The target was a Knr4/Smi1-like domain-containing protein from Nocardia.

Target sequence: MTYGSDTCKRDMVSFSRDLIESGFATSDSIIGCDAGEIAQVYSVAPDSFPIPGEYHAFLEQMGKQAGTLFRGTDLYFPRMLDSIDAAADISSEGLSLDHRFFFGHHQGYKVYFFELGSDAVYCYQEGYPEVTKLADNFLGFLRNAWVVQQKIREDTAALRGHTGQHSAASTIDSVESL

Starting minibinder sequence: MRRRDRKLDLPPNSEVYILYKLGGRQYVIVATLDSSATFDDLYEKVKDVPKGTPVRAYFVDLDDPNDGENAFKVDFRV

Computed backbone of the complex, before any changes:
């Protein structure tokens, strides 16, 4: 376990440096959790739930903020603590809460979780019938999300260039690209 | 709770770009929303779009000088 823990910490530090070098973060916007905050996070997990090592490393390194990554998603302490409540709100749609650690939610309609005995990241989106595996591990989840964020920035830049102004509540016939 | 009644977690002065496709053409609606907005505000913008049409909304904080860094998206169906 010590080897895996050291590797997880190094990989997470490296990821945070990649965010800084790319301009998605600054040293001031990478903010980790302290031990008390991590204990609060784990208090909402099922009893004796084995926490993936990459997630623990994430909490230590950037559990409170990772630049602009996951904008619009409650992935960070303390707002991520509400993820189980978001999952419960959706559970009337057939989502089981059993043996799952909900660690994030996006705008109340999508929840992210670990399942017992797995490092994989899953999600459930309200209105879609099945749970989806998003990544084999938490770092893969973060890197996939970063690719999505880069796309969002590209798309919004293109849209703003085409419209050329702040909105009046207007409809435009089409926007090229994207 | 129904999705329509859920609050969006928005900056106080947000610009939204609501995108959908019909007949091979992409359309965009541009509007402003504030921190009181709900999903109902999005659904109202697309109320005349055929049911089931995939919609993507991009949000930009108008008060952020680095606004590209704060953009995010929401996906839903009409």
């Amino acid at each position: 376990m010590t080897y895996g823990s050291d590797t997880c910490k190094r990989d997470m530090v490296s990821f945070s440096r990649d965010l800084i070098e790319s301009g998605f973060a600054t040293s001031d916007s990478i903010i980790g959790c302290d031990a008390g905050e991590i204990a609060q996070v784990y208090s909402v997990a099922p009893d004796s739930f084995p926490i993936p090592g990459e997630y623990h490393a994430f909490l230590e390194q950037m559990g409170k903020q990772a630049g602009t990554l996951f904008r619009g998603t409650d992935l960070y302490f303390p707002r991520m603590l509400d993820s189980i409540d978001a999952a419960a709100d959706i559970s009337s749609e057939g989502l089981s809460l059993d043996h799952r650690f909900f660690f994030g939610h996006h705008q109340g309609y999508k929840v992210y979780f670990f399942e017992l005995g797995s490092d994989a990241v899953y999600c459930y989106q309200e209105g879609y019938p099945e749970v989806t595996k998003l990544a084999d591990n938490f770092l893969g989840f973060l890197r996939n999300a970063w690719v999505v964020q880069q796309k969002i920035r590209e798309d919004t830049a293109a849209l703003r260039g085409h419209t050329g102004q702040h909105s009046a509540a207007s409809t435009i016939d089409s926007v090229e690209s994207l | 709770m129904r999705r329509r009644d859920r609050k969006l977690d928005l900056p106080p002065n947000s610009e939204v770009y609501i995108l959908y496709k019909l007949g091979g053409r992409q359309y965009v609606i541009v509007a402003t929303l504030d921190s009181s907005a709900t999903f109902d505000d999005l659904y109202e913008k697309v109320k005349d779009v055929p049911k089931g049409t995939p919609v993507r909304a991009y949000f930009v904080d108008l008060d952020d000088p680095n606004d590209g860094e704060n953009a995010f998206k929401v996906d839903f169906r009409v």

All structures and outcomes here were computed, and none was tested experimentally.

## Trial 1: R3V, E15S

Together, the binder mutations R3V and E15S were predicted to destabilize the complex. In the binder's N-terminal loop, R3 had formed a salt bridge with target E126 and a hydrogen bond to its backbone. Valine rested against target Y109 and E126 but could supply neither bond. E15, in the binder's first strand, had only grazed the target, so losing arginine was the likelier cause.

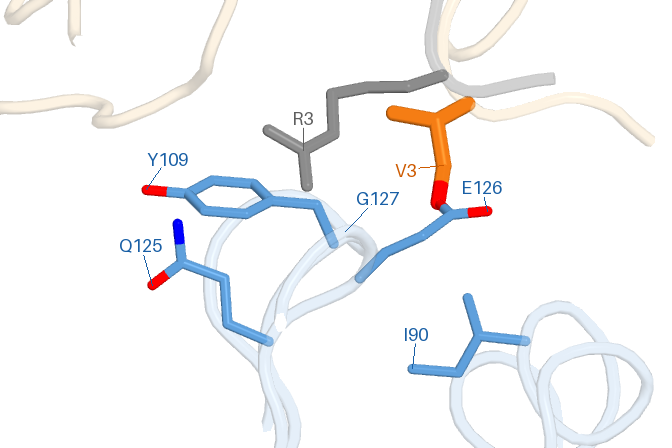
R3V is shown with the old side chain in gray, the new one in orange and target residues, including Y109 and E126, in blue. The close-ups each come from a single predicted structure, whose polar contacts are dashed; a bond that most other predictions lack is treated as absent in the text.

## Trial 2: R6E

Predicted affinity fell sharply with R6E. From the same loop, R6 had bridged target D89 and E126 and hydrogen-bonded to the backbone of target G108. The variant could not be placed reliably, plausibly because glutamate put a negative charge between acidic residues.

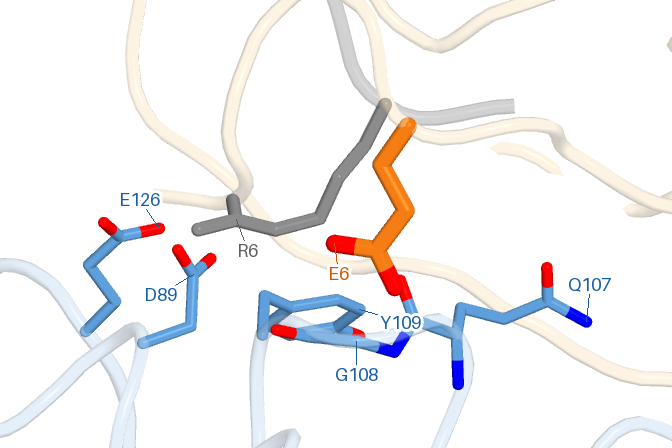
R6E is overlaid on the earlier pose, near target D89, G108 and E126.

## Trial 3: L8K, R25V, Q26A, L62I

The variant carrying L8K, R25V, Q26A and L62I was predicted to bind far worse. No dependable binding mode emerged, although binder loop residues L8 and L62 and second-strand residues R25 and Q26 had made marginal contact at most. Their contacts did not explain the loss.

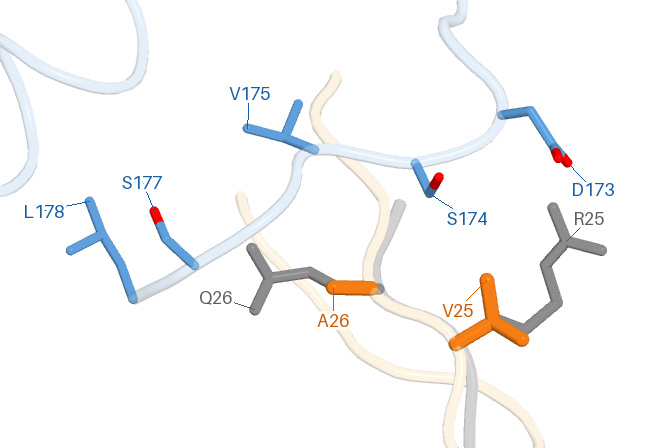
Q26A and R25V are overlaid on the earlier pose, with target D173, S174, V175, S177 and L178.

## Trial 4: L8N

On its own, L8N had a strongly negative predicted effect. Both side chains merely brushed target Q107, but their loop neighbors suffered: binder R3 lost its hydrogen bond to the backbone of target E126, R6 its salt bridge to that residue, and D9 its backbone bond to target Q107. Leucine may therefore have helped hold the loop in shape.

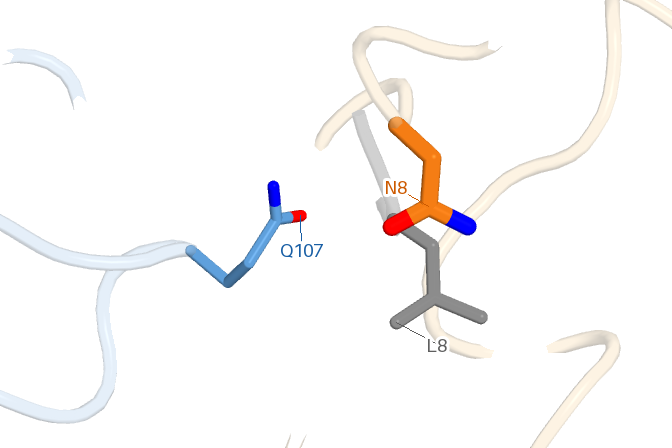
L8N is shown beside target Q107.

## Trial 5: E69Q, K73I

Pairing E69Q with K73I was predicted to destabilize the complex greatly. Glutamine at loop position 69 lay against target R153 and T156, but the backbone hydrogen bond to R153 was gone. In the fourth strand, isoleucine preserved lysine's backbone bond to target H106 and its contact with I152. Elsewhere, binder Y17 and Y58 lost packing against the target helix spanning T156 to R160. Neither mutation could be blamed separately.

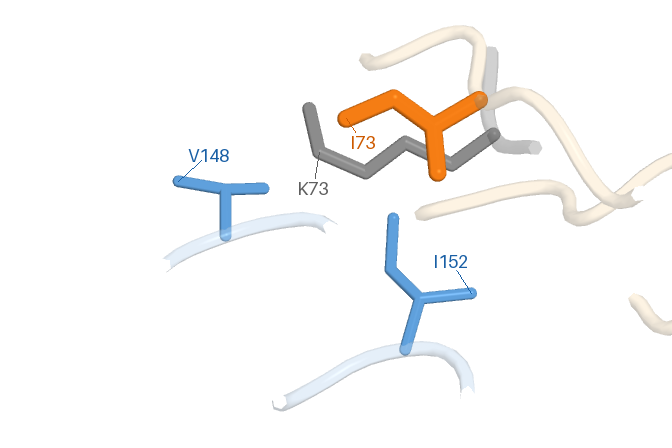
K73I is shown with target V148 and I152.

## Trial 6: R3Y

With R3Y, the design was predicted to bind worse. Tyrosine leaned on target E126 without arginine's salt bridge, hydrogen bond or contact with target Y109. As with valine, binder R77 also lost its hydrogen bond to target Y128. Both replacements suggested that packing alone could not substitute for a positive charge here.

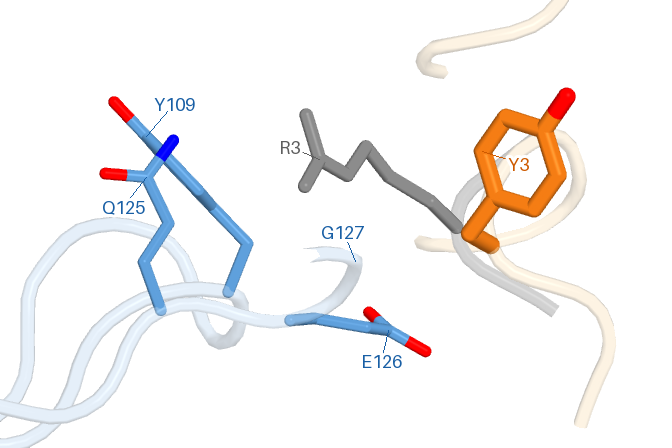
R3Y appears with target Y109, Q125, E126 and G127.

## Trial 7: Q26S, D75P

Predicted affinity dropped steeply with Q26S and D75P, and the binder's placement became uncertain. Binder Q26 had only skimmed the target's C-terminal tail, whereas D75, in the fourth strand, had made a backbone hydrogen bond to target Y109. Proline lacks an amide hydrogen and restricts the backbone, so it may have disrupted that pairing, though it was not tested alone.

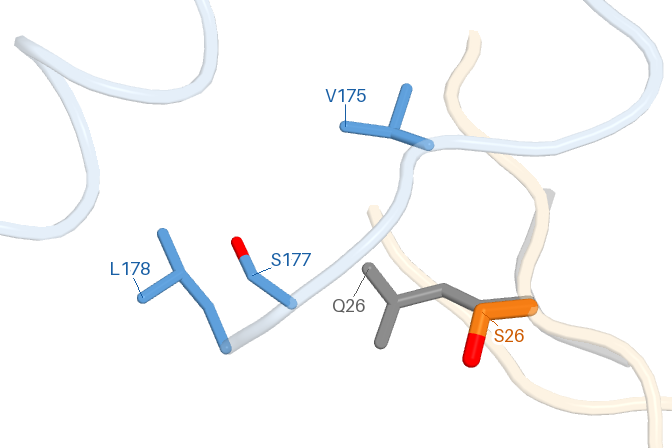
Q26S is superimposed on the earlier pose, near target V175, S177 and L178.

## Trial 8: P11I, Q26M, Y27R, D75Y

The predicted effect of P11I, Q26M, Y27R and D75Y was negative. In a shifted pose, binder I11 reached target R71 and M26 met target H166, A169 and S170, while position 27 still made no lasting contact. Binder Y75 kept the backbone bond to target Y109 and added a hydrogen bond to Y128. These gains were apparently outweighed, perhaps partly because binder R3 lost its bond to the backbone of target E126.

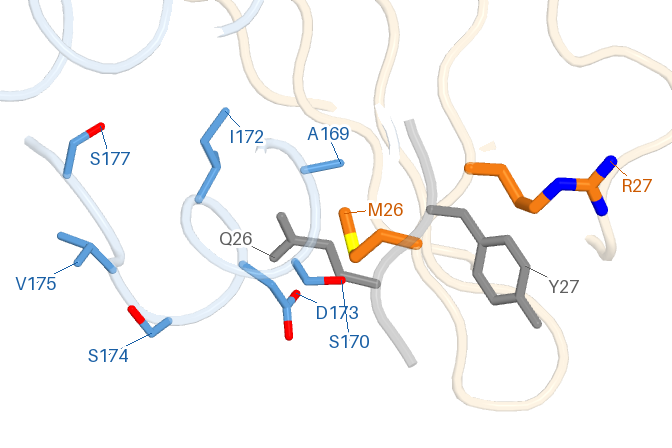
Q26M and Y27R are shown with target residues including A169, S170 and I172.

## Trial 9: E15L, V28M

E15L and V28M were predicted to destabilize the complex severely, leaving no trustworthy pose. The original residues, in the binder's first and second strands, had made only glancing contacts, E15 near target R160 and V28 near target L159. The longer methionine might have crowded the interface, but the contacts established no cause.

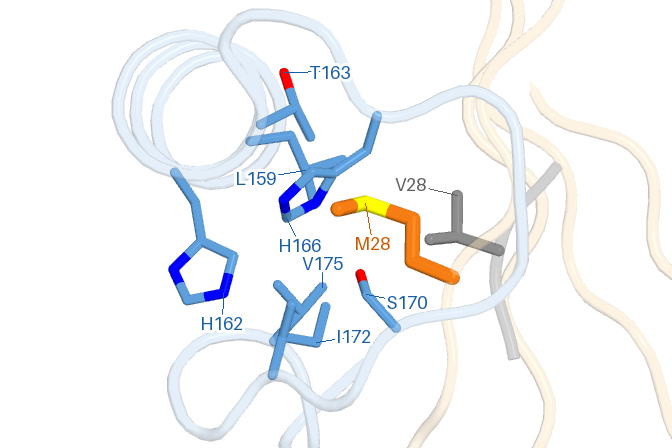
V28M is shown among target residues including L159, S170 and V175.

## Trial 10: D9K, P11A, Y58I, V60S

Predicted affinity was essentially unchanged by D9K, P11A, Y58I and V60S, so the starting sequence remained the best design so far. Binder D9 had paired with target R79 while lying close to the like-charged D74. Lysine reversed that arrangement and kept the backbone bond to target Q107. Position 11 stayed uninvolved.

In the third strand, binder I58 retained only tyrosine's contact with target I152, and S60 largely withdrew from target T156 and R160. New packing by binder R56 and D67 may have compensated.

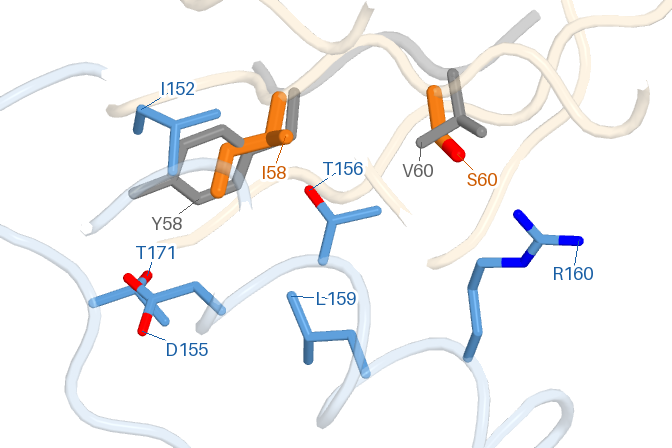
Y58I and V60S appear with target residues including I152, D155, T156 and R160.

## Trial 11: T32R

T32R was predicted to stabilize the complex and was carried forward. Threonine, in the second strand, had lightly touched target S167, and arginine found no persistent partner. Direct contacts therefore did not account for the gain.

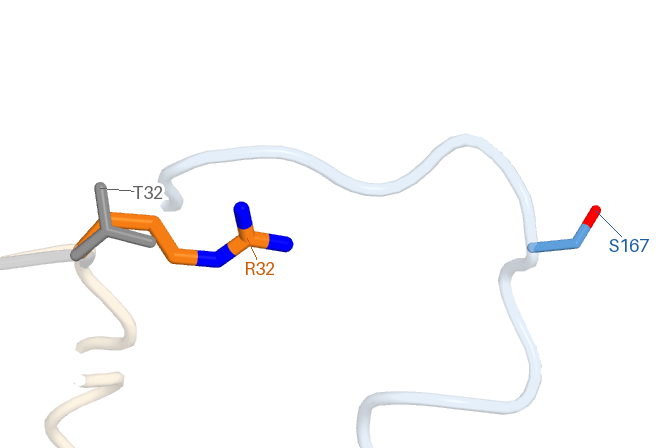
T32R is shown with target S167.

## Trial 12: Y58K, N70D

Adding Y58K and N70D gave a variant predicted to bind much worse, with no well-defined placement. Binder Y58 had covered target I152, T156 and L159 and hydrogen-bonded to D155, while loop residue N70 had bonded to target R71. Since isoleucine had been tolerated at position 58 in another combination, burying a charge on this partly hydrophobic helix face was a plausible problem. N70D could also have contributed.

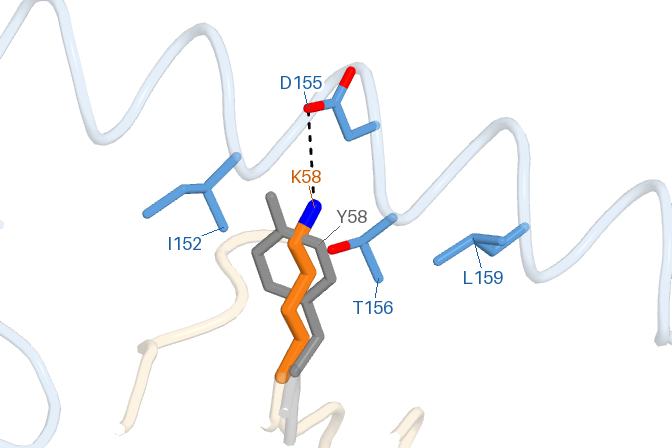
Y58K is shown with target I152, D155, T156 and L159.

## Trial 13: Q26P, K73S

Predicted affinity rose with Q26P and K73S, and both joined T32R in the best design so far. The pose shifted: where glutamine had grazed the target's last residues, proline nestled against target Q165, H166 and A169. Binder L19 moved from target L159 onto A168, A169 and I172. Serine kept lysine's backbone bond to target H106 and contact with I152. The new, largely nonpolar packing may have driven the gain, although the mutations were not separated.

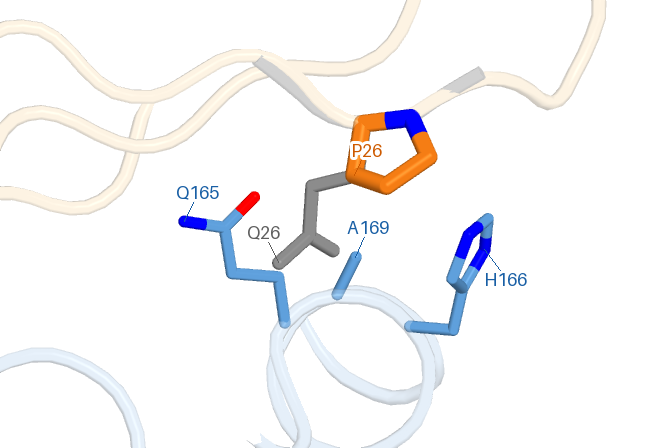
Q26P is shown near target Q165, H166 and A169, with the old binder overlaid on the new pose.

## Trial 14: V16A, P26T, N66D, E69A

Combining V16A, P26T, N66D and E69A had a negative predicted effect. The pose moved again, with threonine giving up proline's packing and binder L19 returning to target L159 from A168, A169 and I172. Binder A69 kept the backbone bond to target R153 but lost the packing there, and positions 16 and 66 stayed off the interface. This reversal supported a role for proline without isolating it.

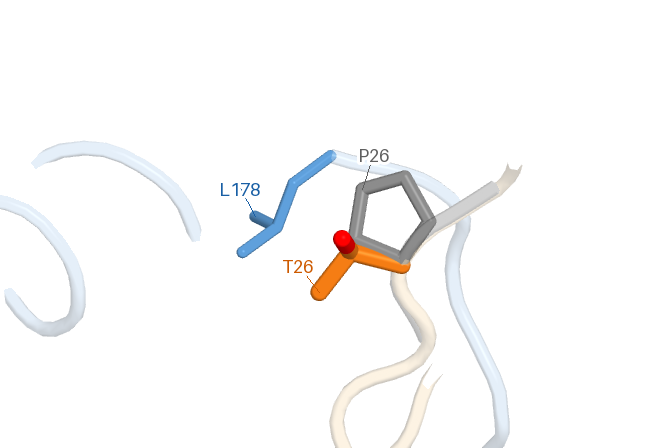
P26T is shown near target L178, with the old binder overlaid on the new pose.

## Trial 15: L8Y, R56Y, V60Q, E69Q

L8Y, R56Y, V60Q and E69Q together were predicted to destabilize the complex strongly. In an altered pose, binder Y56 traded arginine's contacts with target T171 and I172 for I152, Q60 replaced packing on target R160 with a hydrogen bond, and Q69 left target R153. Binder Y8 made little contact, but nearby R3 lost its hold on target Y109 and its salt bridge to E126. That echoed the loop disturbance seen with L8N, though any of these mutations could have mattered.

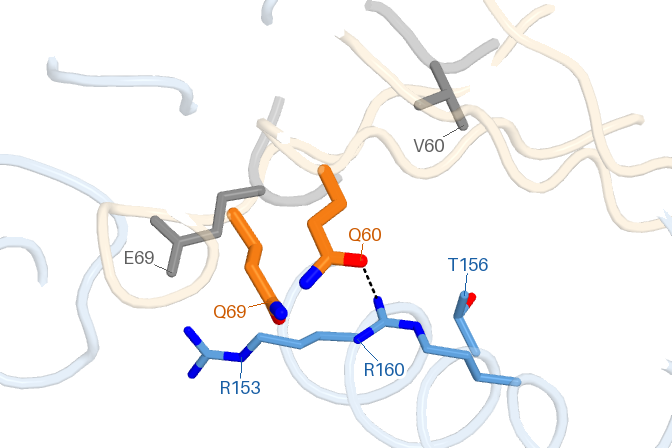
E69Q and V60Q appear with target R153, T156 and R160.

## Trial 16: V49L

Predicted affinity fell with V49L. Neither side chain at this loop position engaged the target, yet binder L19 slipped from target A168 and A169 toward V175, and binder K21 lost contact with target A169. The effect was presumably indirect, perhaps through the binder's own packing.

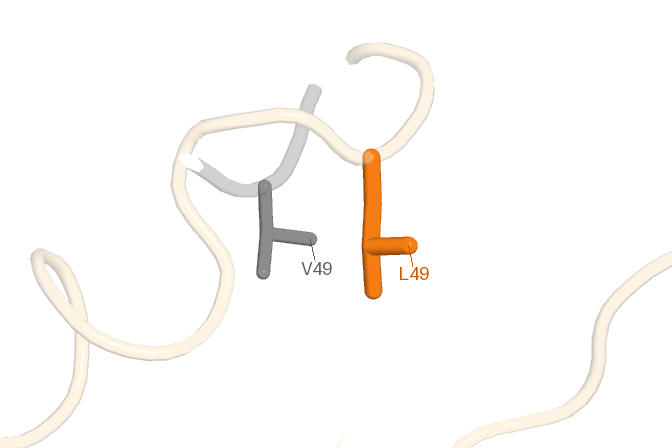
V49L is shown with no target residue near enough to draw.

## Trial 17: R2I, D67P, S73K, R77L

The design with R2I, D67P, S73K and R77L was predicted to bind better, and all were kept. Binder I2 settled on target Y109, where arginine had made no steady contact, while R3 gained a salt bridge to target D89. Binder P67 exchanged a salt bridge with target R160 for packing, and L77 met target V175 in place of arginine's hydrogen bond to target Y128.

The restored binder K73 kept serine's contacts and also reached target V148, the carboxylate of E176 and the backbone of L178. Added hydrophobic contact and a firmer grip on the target's tail may both have helped, but no single mutation could be credited.

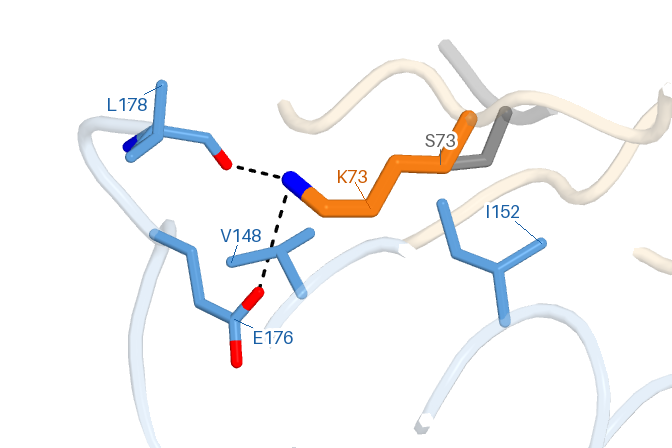
S73K is shown with target V148, I152, E176 and L178.

## The overall best design

Trial 17 gave the overall best design, predicted to bind far better than the start. It carried R2I, Q26P, T32R, D67P and R77L, with lysine back at position 73.

Final sequence: MIRRDRKLDLPPNSEVYILYKLGGRPYVIVARLDSSATFDDLYEKVKDVPKGTPVRAYFVDLDDPNPGENAFKVDFLV

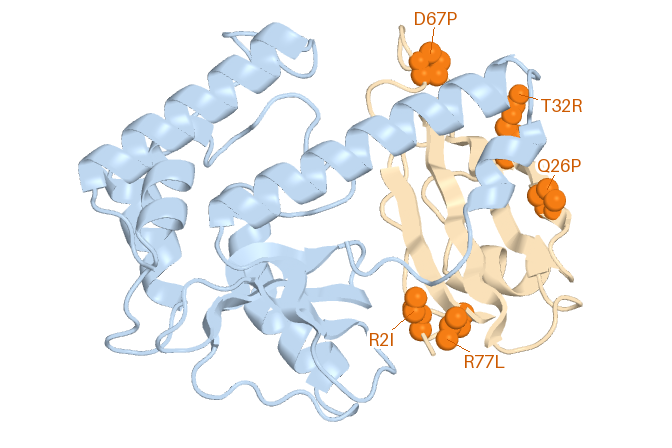
The whole final complex is shown with the target in pale blue, the binder in pale orange and side chains that differ from the start as orange spheres.

## What this target wanted from a binder

The predictions favored arginine at binder positions 3 and 6, facing target D89 and E126, with leucine at position 8 apparently supporting their loop. They also favored a fourth strand free to make backbone hydrogen bonds, from positions 73 and 75 to target H106 and Y109. Lysine at 73 could additionally reach target E176, although serine had been accommodated.

Along the target helix from I152 to R160, the best design presented aromatic or aliphatic side chains at binder positions 17, 58 and 60, with smaller residues at 58 and 60 tolerated in one combination. Nonpolar binder residues I2, L19, P26, P67 and L77 extended the packing, though the mutations among them were favored only in groups. Arginine at 32 was favored alone, for no evident reason.

The predictions argued against an acidic residue at position 6, uncharged replacements at 3 and substitutions at 8. With less certainty, because other mutations accompanied them, they disfavored proline at 75, lysine at 58 and glutamine at 69. Sparse target contact did not make a position safe to change, since L8N and V49L each lowered predicted affinity.